Biochemist: The target is pullulan synthetase from Pleosporales.

Target sequence: MRLSSFISLAIAGASIAAAIPMDLTNFLLVTTSQEEISQNSSELKAVSATSLFDPFHQPALLLRLTGPGYGSLPNFTLTDGTLSTIAAAPFGNQMYRYNSTRVIAGSELQFLASVQPTGNIELDAGYLLTVDGKREGWTICEGVLDQEVLSWRGNATDCTKTYVHAVLKAPY

Starting minibinder: SMDLTPEQEEHLLEIFDQKSVEELEQLIAANRRIIADLERKAREEGNTSVLEVIRYEKQILRLLEDFAARKRAQQ

Folding the sequences together gives this model.
């Protein structure tokens, strides 16, 4: 990704980056306390899109931290400011493409199995997940049933600031 | 066509039965927050794609609230 990052910066310096969304396919999402890329995989937590109920019972999925030992980790794609992933529909074994809604402050990031309007998520420098161009604002907030859920500028007392990175290989 | 079928309702009730009243109340609060966020996106961004999801989530919320109330009454 270092060569791609330099190419992306050159493209981002041209009008192409302002008019053409950056695509990155088949990547994982991880949370970390560090803004910069870290090689210490023990501090990384994988992110998955899941429902509140265990397991697949609501049509709106949230990003939750799954930690080490979680089985299959989802791949994400970023297109036109929208994250996409494949997940099972409620009450079924059918797999659908779920798309993120626009990120709003104080809210959990939500995924729906419908086409979404152009979103506001970007990868800065090819790895750092940003919202409206902001590098800081992701929070891990305590959800229900001992879940940790990713929110943008979450303001509950149990929220912890984090960064979100796109990586090509599972951290564990 | 995002209406709950009777089979889906039965399955949800089995899941709810495995939860304590406190856990059900946490799920109710979380579901209300998800609905509120979706409603905000429909209102502020004109995002009509969320409307059917909101309807479906409200059906689940109704089941949660009714089940939690019954379980609370049995304590």
């Amino acid at each position: 990704m270092r060569l791609s990052s330099f190419i992306s910066l050159a493209i981002a310096g041209a009008s192409i980056a302002a008019a053409i969304p950056m695509d990155l396919t088949n990547f994982l999402l991880v949370t970390t306390s560090q803004e910069e890329i870290s090689q210490n995989s023990s501090e990384l937590k994988a992110v998955s899109a899941t429902s509140l109920f265990d397991p697949f019972h609501q049509p709106a999925l949230l990003l939750r931290l799954t930690g080490p030992g979680y089985g299959s980790l989802p791949n994400f794609t970023l297109t036109d400011g929208t994250l996409s992933t494949i997940a099972a529909a409620p009450f079924g074994n059918q797999m659908y493409r779920y798309n993120s809604t626009r990120v709003i402050a104080g809210s959990e990031l939500q995924f729906l199995a419908s086409v979404q309007p152009t979103g506001n998520i970007e990868l800065d420098a090819g790895y750092l997940l940003t919202v409206d161009g902001k590098r800081e604002g992701w929070t891990i907030c305590e959800g229900v049933l001992d879940q940790e859920v990713l929110s943008w500028r979450g303001n509950a007392t149990d929220c912890t600031k984090t960064y979100v990175h796109a990586v090509l290989k599972a951290p564990y | 066509s995002m209406d709950l079928t009777p089979e889906q309702e039965e399955h949800l009730l089995e899941i709810f039965d495995q939860k304590s009243v406190e856990e059900l109340e946490q799920l109710i609060a979380a579901n209300r927050r998800i609905i509120a966020d979706l409603e905000r996106k429909a209102r502020e961004e004109g995002n009509t794609s969320v409307l059917e999801v909101i309807r479906y989530e409200k059906q689940i919320l109704r089941l949660l609230e009714d089940f939690a109330a019954r379980k609370r009454a049995q304590q």

Structural biologist: Every structure and effect here is predicted, and none is measured.

Biochemist: Binder N31, in helix 2, only grazes target L52 and Q58. Does N31Q loosen the binder's hold?

Structural biologist: No, the predicted hold becomes firmer. Q31 rests against target F53 and hydrogen-bonds to Q58, probably because the extra methylene brings its amide within reach. Contacts near the binder's N-terminus also shift. This mutant becomes the template, the design on which swaps are made.

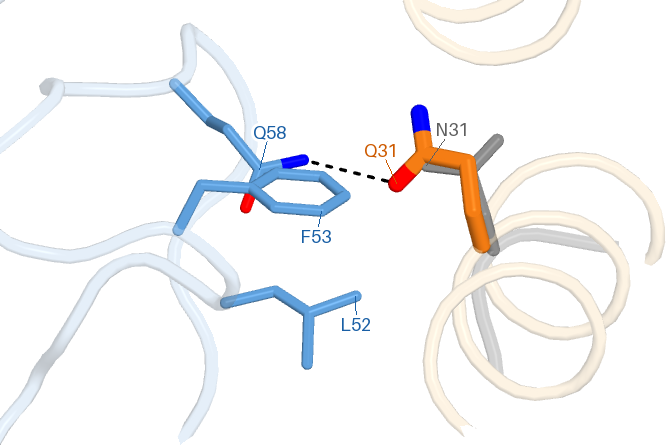
N31Q, with the old side chain gray, the new one orange, and target L52, F53 and Q58 blue. The close-ups each come from a single predicted structure, whose polar contacts are dashed; the discussion ignores those that don't recur across predictions.

Biochemist: Binder L38, in helix 2, touches target Q110 and L112. Binder E57, in helix 3, meets target P59 and hydrogen-bonds to Q58 and the A60 backbone. Which way does L38S/E57V shift affinity?

Structural biologist: Sharply downward, by prediction, and the mutant cannot be placed reliably. Serine offers less packing surface and valine cannot make glutamate's hydrogen bonds, so either swap could be responsible.

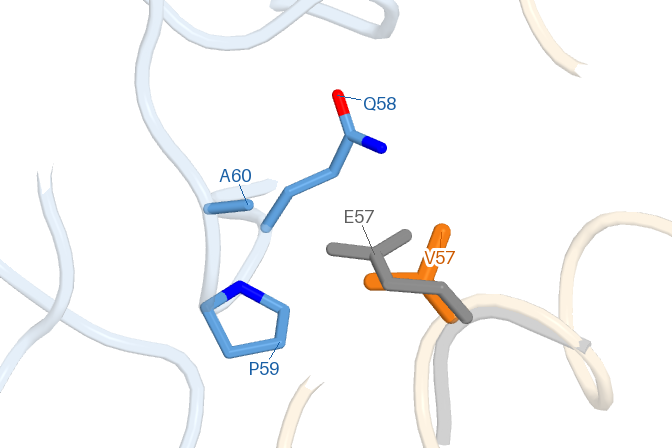
E57V superimposed on the template's pose, with target Q58, P59 and A60.

Biochemist: The binder's N-terminal S1 just brushes target F91. Is S1P likely to reinforce the interaction?

Structural biologist: No, it is predicted to stay as is. Proline finds no lasting contact, and serine apparently contributes little. The template stays.

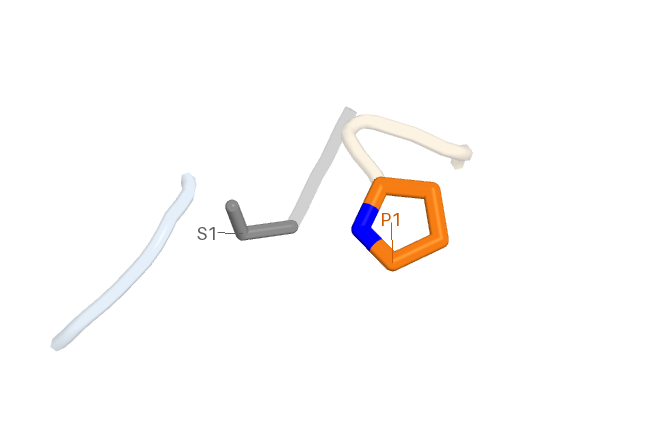
S1P, with the earlier binder superimposed on the new pose and no target residue near enough to draw.

Biochemist: In the same binder loop, M2 lies against target F91. Does M2E give the target a stronger partner?

Structural biologist: No, an equivalent one is expected, so M2 stays. Glutamate makes no stable contact, which suggests that methionine's contact with the ring is dispensable.

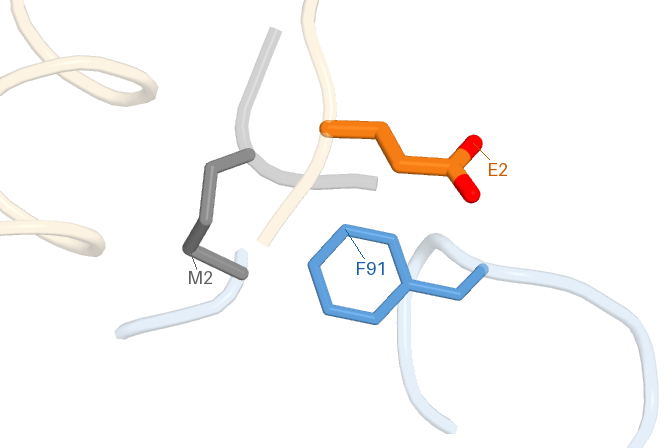
M2E beside target F91.

Biochemist: Binder D37, in helix 2, hydrogen-bonds to target S107, while binder E57 engages target Q58, P59 and A60. Does D37Q/E57H favor or disfavor complex formation?

Structural biologist: It is predicted to disfavor it strongly, leaving no trustworthy binding arrangement. Both swaps remove a hydrogen-bonding carboxylate, a plausible cause, but this pair cannot apportion the damage.

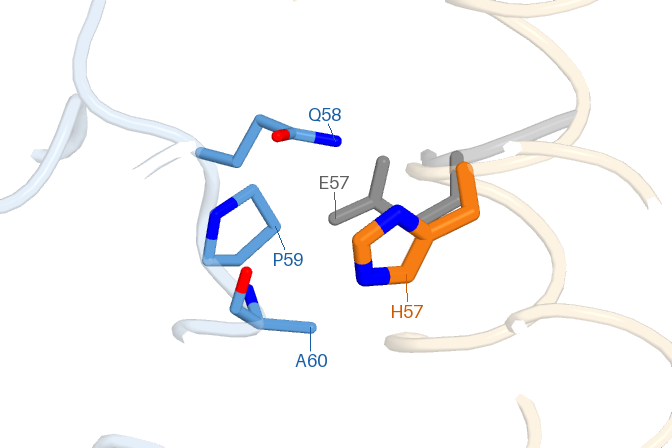
E57H superimposed on the template's pose, with target Q58, P59 and A60.

Biochemist: Binder L12, in helix 1, sits against target F53 and F56. What does L12Y do to binding?

Structural biologist: Predicted binding is about unchanged. Tyrosine touches target F53 and F91 and hydrogen-bonds to the H57 backbone, while binder Q8 loses its bond to the target P90 backbone. Gains and losses may cancel, and the template stands.

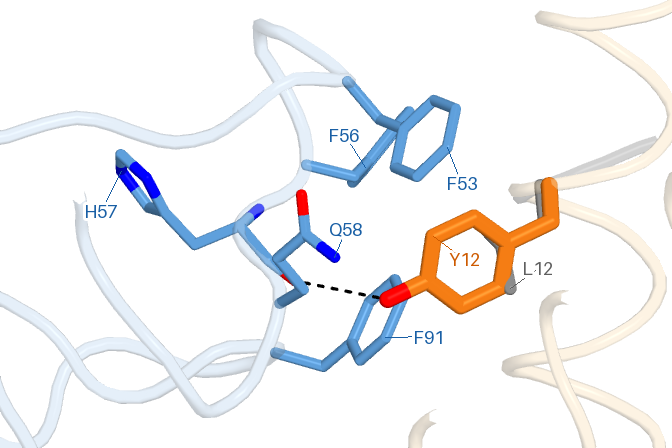
L12Y among target F53, F56, H57, Q58 and F91.

Biochemist: Does swapping that same leucine for its isomer, L12I, reduce the hold?

Structural biologist: No, the modelled hold is essentially unaffected. Isoleucine contacts target F56 and F91, so this aromatic patch seems to accept several hydrophobic shapes. L12 remains.

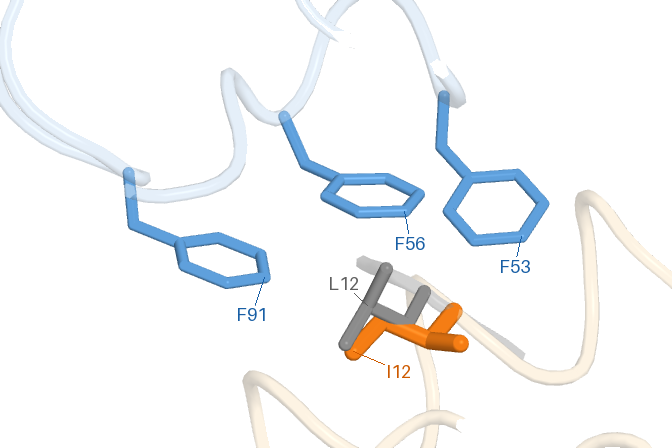
L12I with target F53, F56 and F91.

Biochemist: Return to binder D37 and its hydrogen bond to target S107. In which direction does D37Y move affinity?

Structural biologist: Predicted affinity drops steeply, and no dependable pose emerges. A bulky ring may fit poorly where a short carboxylate meets a polar loop. Both mutants lacking D37 fare badly, consistent with a need for aspartate.

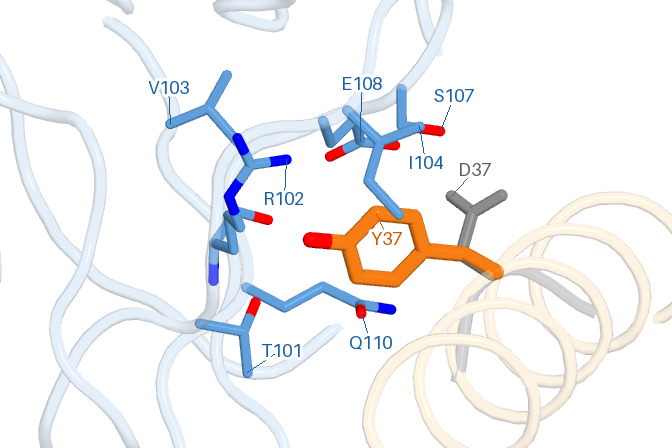
D37Y superimposed on the template's pose, near target I104, S107, E108 and Q110.

Biochemist: Binder L64, in helix 3, touches target F53. Is L64F likely to reinforce the interaction?

Structural biologist: No, the computed interaction is much the same. Phenylalanine also meets target F53, and pairing the rings apparently adds little. The template keeps leucine.

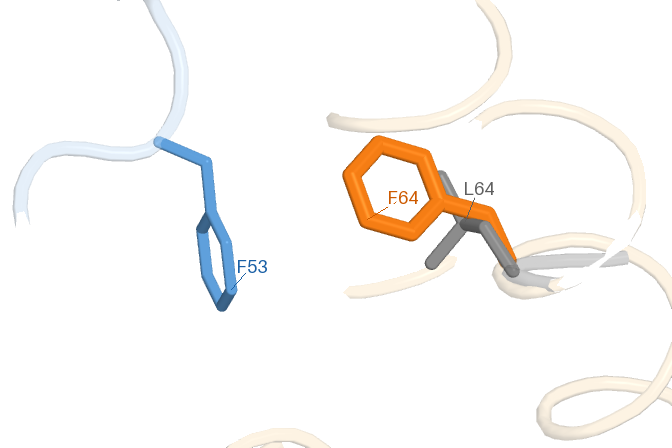
L64F beside target F53.

Biochemist: Binder K41, in helix 2, lies along target T101 and I104 and hydrogen-bonds to T101 and Q110. Does K41L make a stronger partner?

Structural biologist: Yes, a stronger one is predicted, and it becomes the template. Leucine gives up those hydrogen bonds but keeps the packing, while binder D37 gains a bond to the target E108 backbone. Leucine may cover this patch without the cost of partly burying a charge.

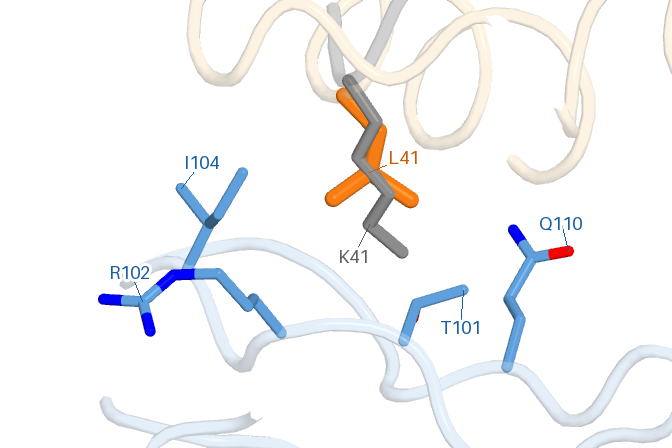
K41L with target T101, R102, I104 and Q110.

Biochemist: Binder I34, in helix 2, contacts target L52 and L62, and its backbone hydrogen-bonds to target Q110. Does I34G favor or disfavor the complex?

Structural biologist: Neither, in the prediction, so the template is unchanged. Glycine only skims target Q110, and binder L38 loses contact with target L112. The contacts don't explain why these losses cost so little.

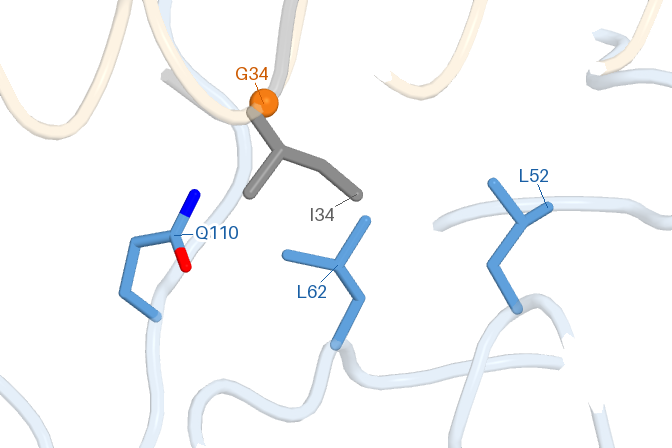
I34G with target L52, L62 and Q110.

Biochemist: With L41 now in the template, what consequence does L64F have, at the binder leucine touching target F53?

Structural biologist: Again, predicted binding hardly changes. F64 keeps that contact, although binder H11 and I15 lose target F56, and binder L27 loses target F53. The swap is not kept.

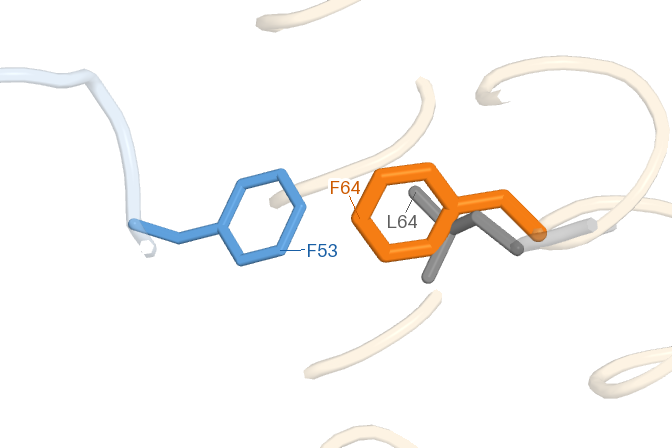
L64F in the L41 template, beside target F53.

Biochemist: I34G/L64V trims both the binder side chain against target L52 and L62 and the one against target F53. Does it reduce the hold?

Structural biologist: No, the predicted hold is firmer, and both swaps enter the template. G34 keeps the backbone bond to target Q110, and V64 still reaches target F53. Binder I60 gains contact with target Q58, though binder E57 loses its bond to the target A60 backbone. Smaller side chains may let the helices settle differently. I34G alone is neutral, but with no single L64V mutant, valine's effect cannot be separated from the combination's.

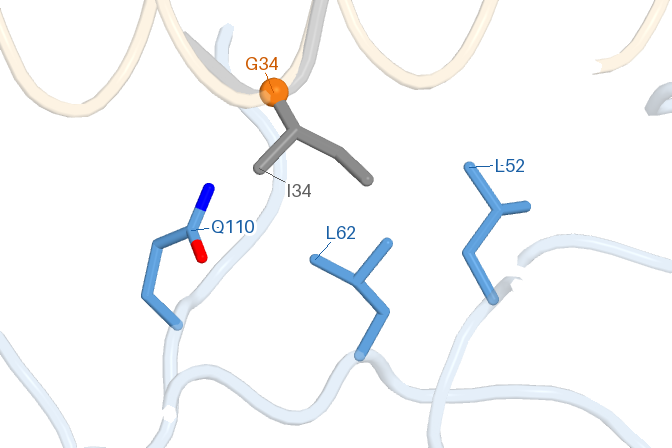
I34G in the double mutant, with target L52, L62 and Q110.

Biochemist: Binder Q8, in helix 1, touches target F56 and hydrogen-bonds to the P90 backbone. Which way does Q8F shift affinity?

Structural biologist: Far downward, by prediction, so Q8 stays. Phenylalanine meets target H57 instead, binder H11 and L12 lose target F56, and binder I15 loses target P55. Other mutants lose the P90 bond harmlessly, so disturbed packing along helix 1 is the likelier cause.

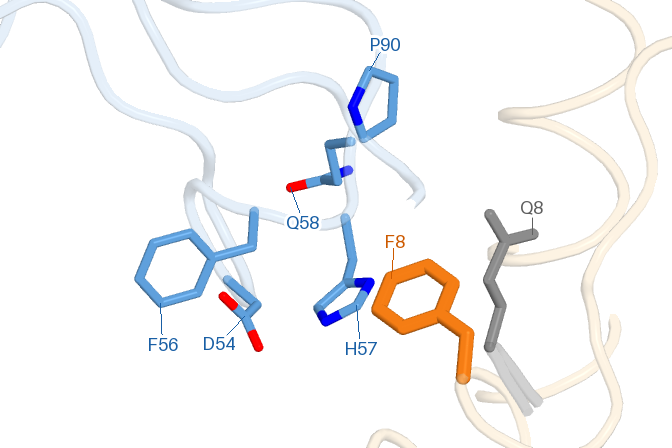
Q8F with target D54, F56, H57, Q58 and P90.

Biochemist: Binder L41 covers target T101 and I104. What does L41N do to binding?

Structural biologist: Predicted binding becomes weaker, so leucine stays. Asparagine retains target I104 and hydrogen-bonds to the R102 backbone but loses T101, and contacts gained elsewhere do not compensate. As with lysine, polar bonds here seem worth less than nonpolar packing.

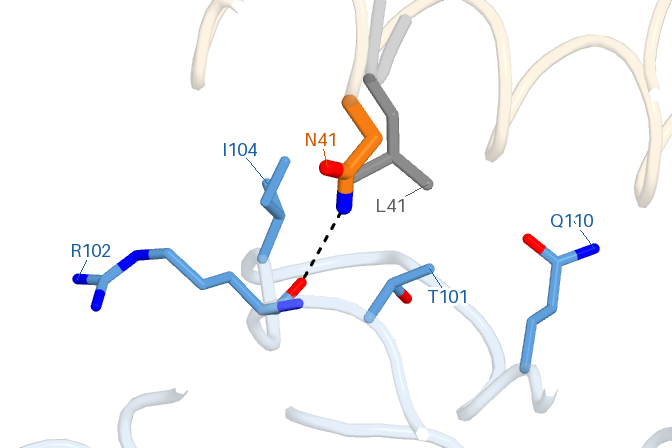
L41N with target T101, R102, I104 and Q110.

Biochemist: Which design is best overall?

Structural biologist: N31Q/I34G/K41L/L64V, which has a confidently modelled interface and is predicted to bind far better than the start.

Final sequence: SMDLTPEQEEHLLEIFDQKSVEELEQLIAAQRRGIADLERLAREEGNTSVLEVIRYEKQILRLVEDFAARKRAQQ

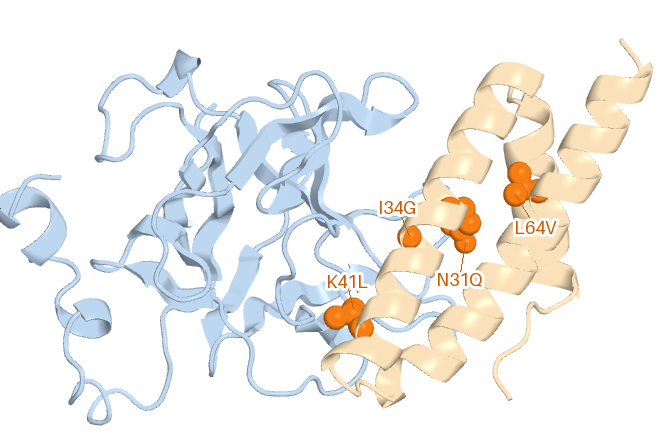
The final complex, with the target pale blue, the binder pale orange and side chains that differ from the start as orange spheres.

Biochemist: What does this target want from a binder?

Structural biologist: The predictions favor nonpolar cover over a site made mostly of loops. Binder L12 and I15 meet target F56; binder F16, L27, I60 and V64 surround target F53; and binder L41 covers target T101 and I104. They also favor well-placed polar groups: binder Q31 and E57 at target Q58, binder D37 at target S107 and E108, and binder Q8 beside target F56 and P90. The case for E57 rests on double mutants.

On the binder, small residues at 34 and 64 are favored together, while positions 1, 2 and 12 tolerate the swaps tried. The predictions argue against aromatic bulk at 8 or 37, polar side chains at 41, and replacing E57 along with D37 or L38.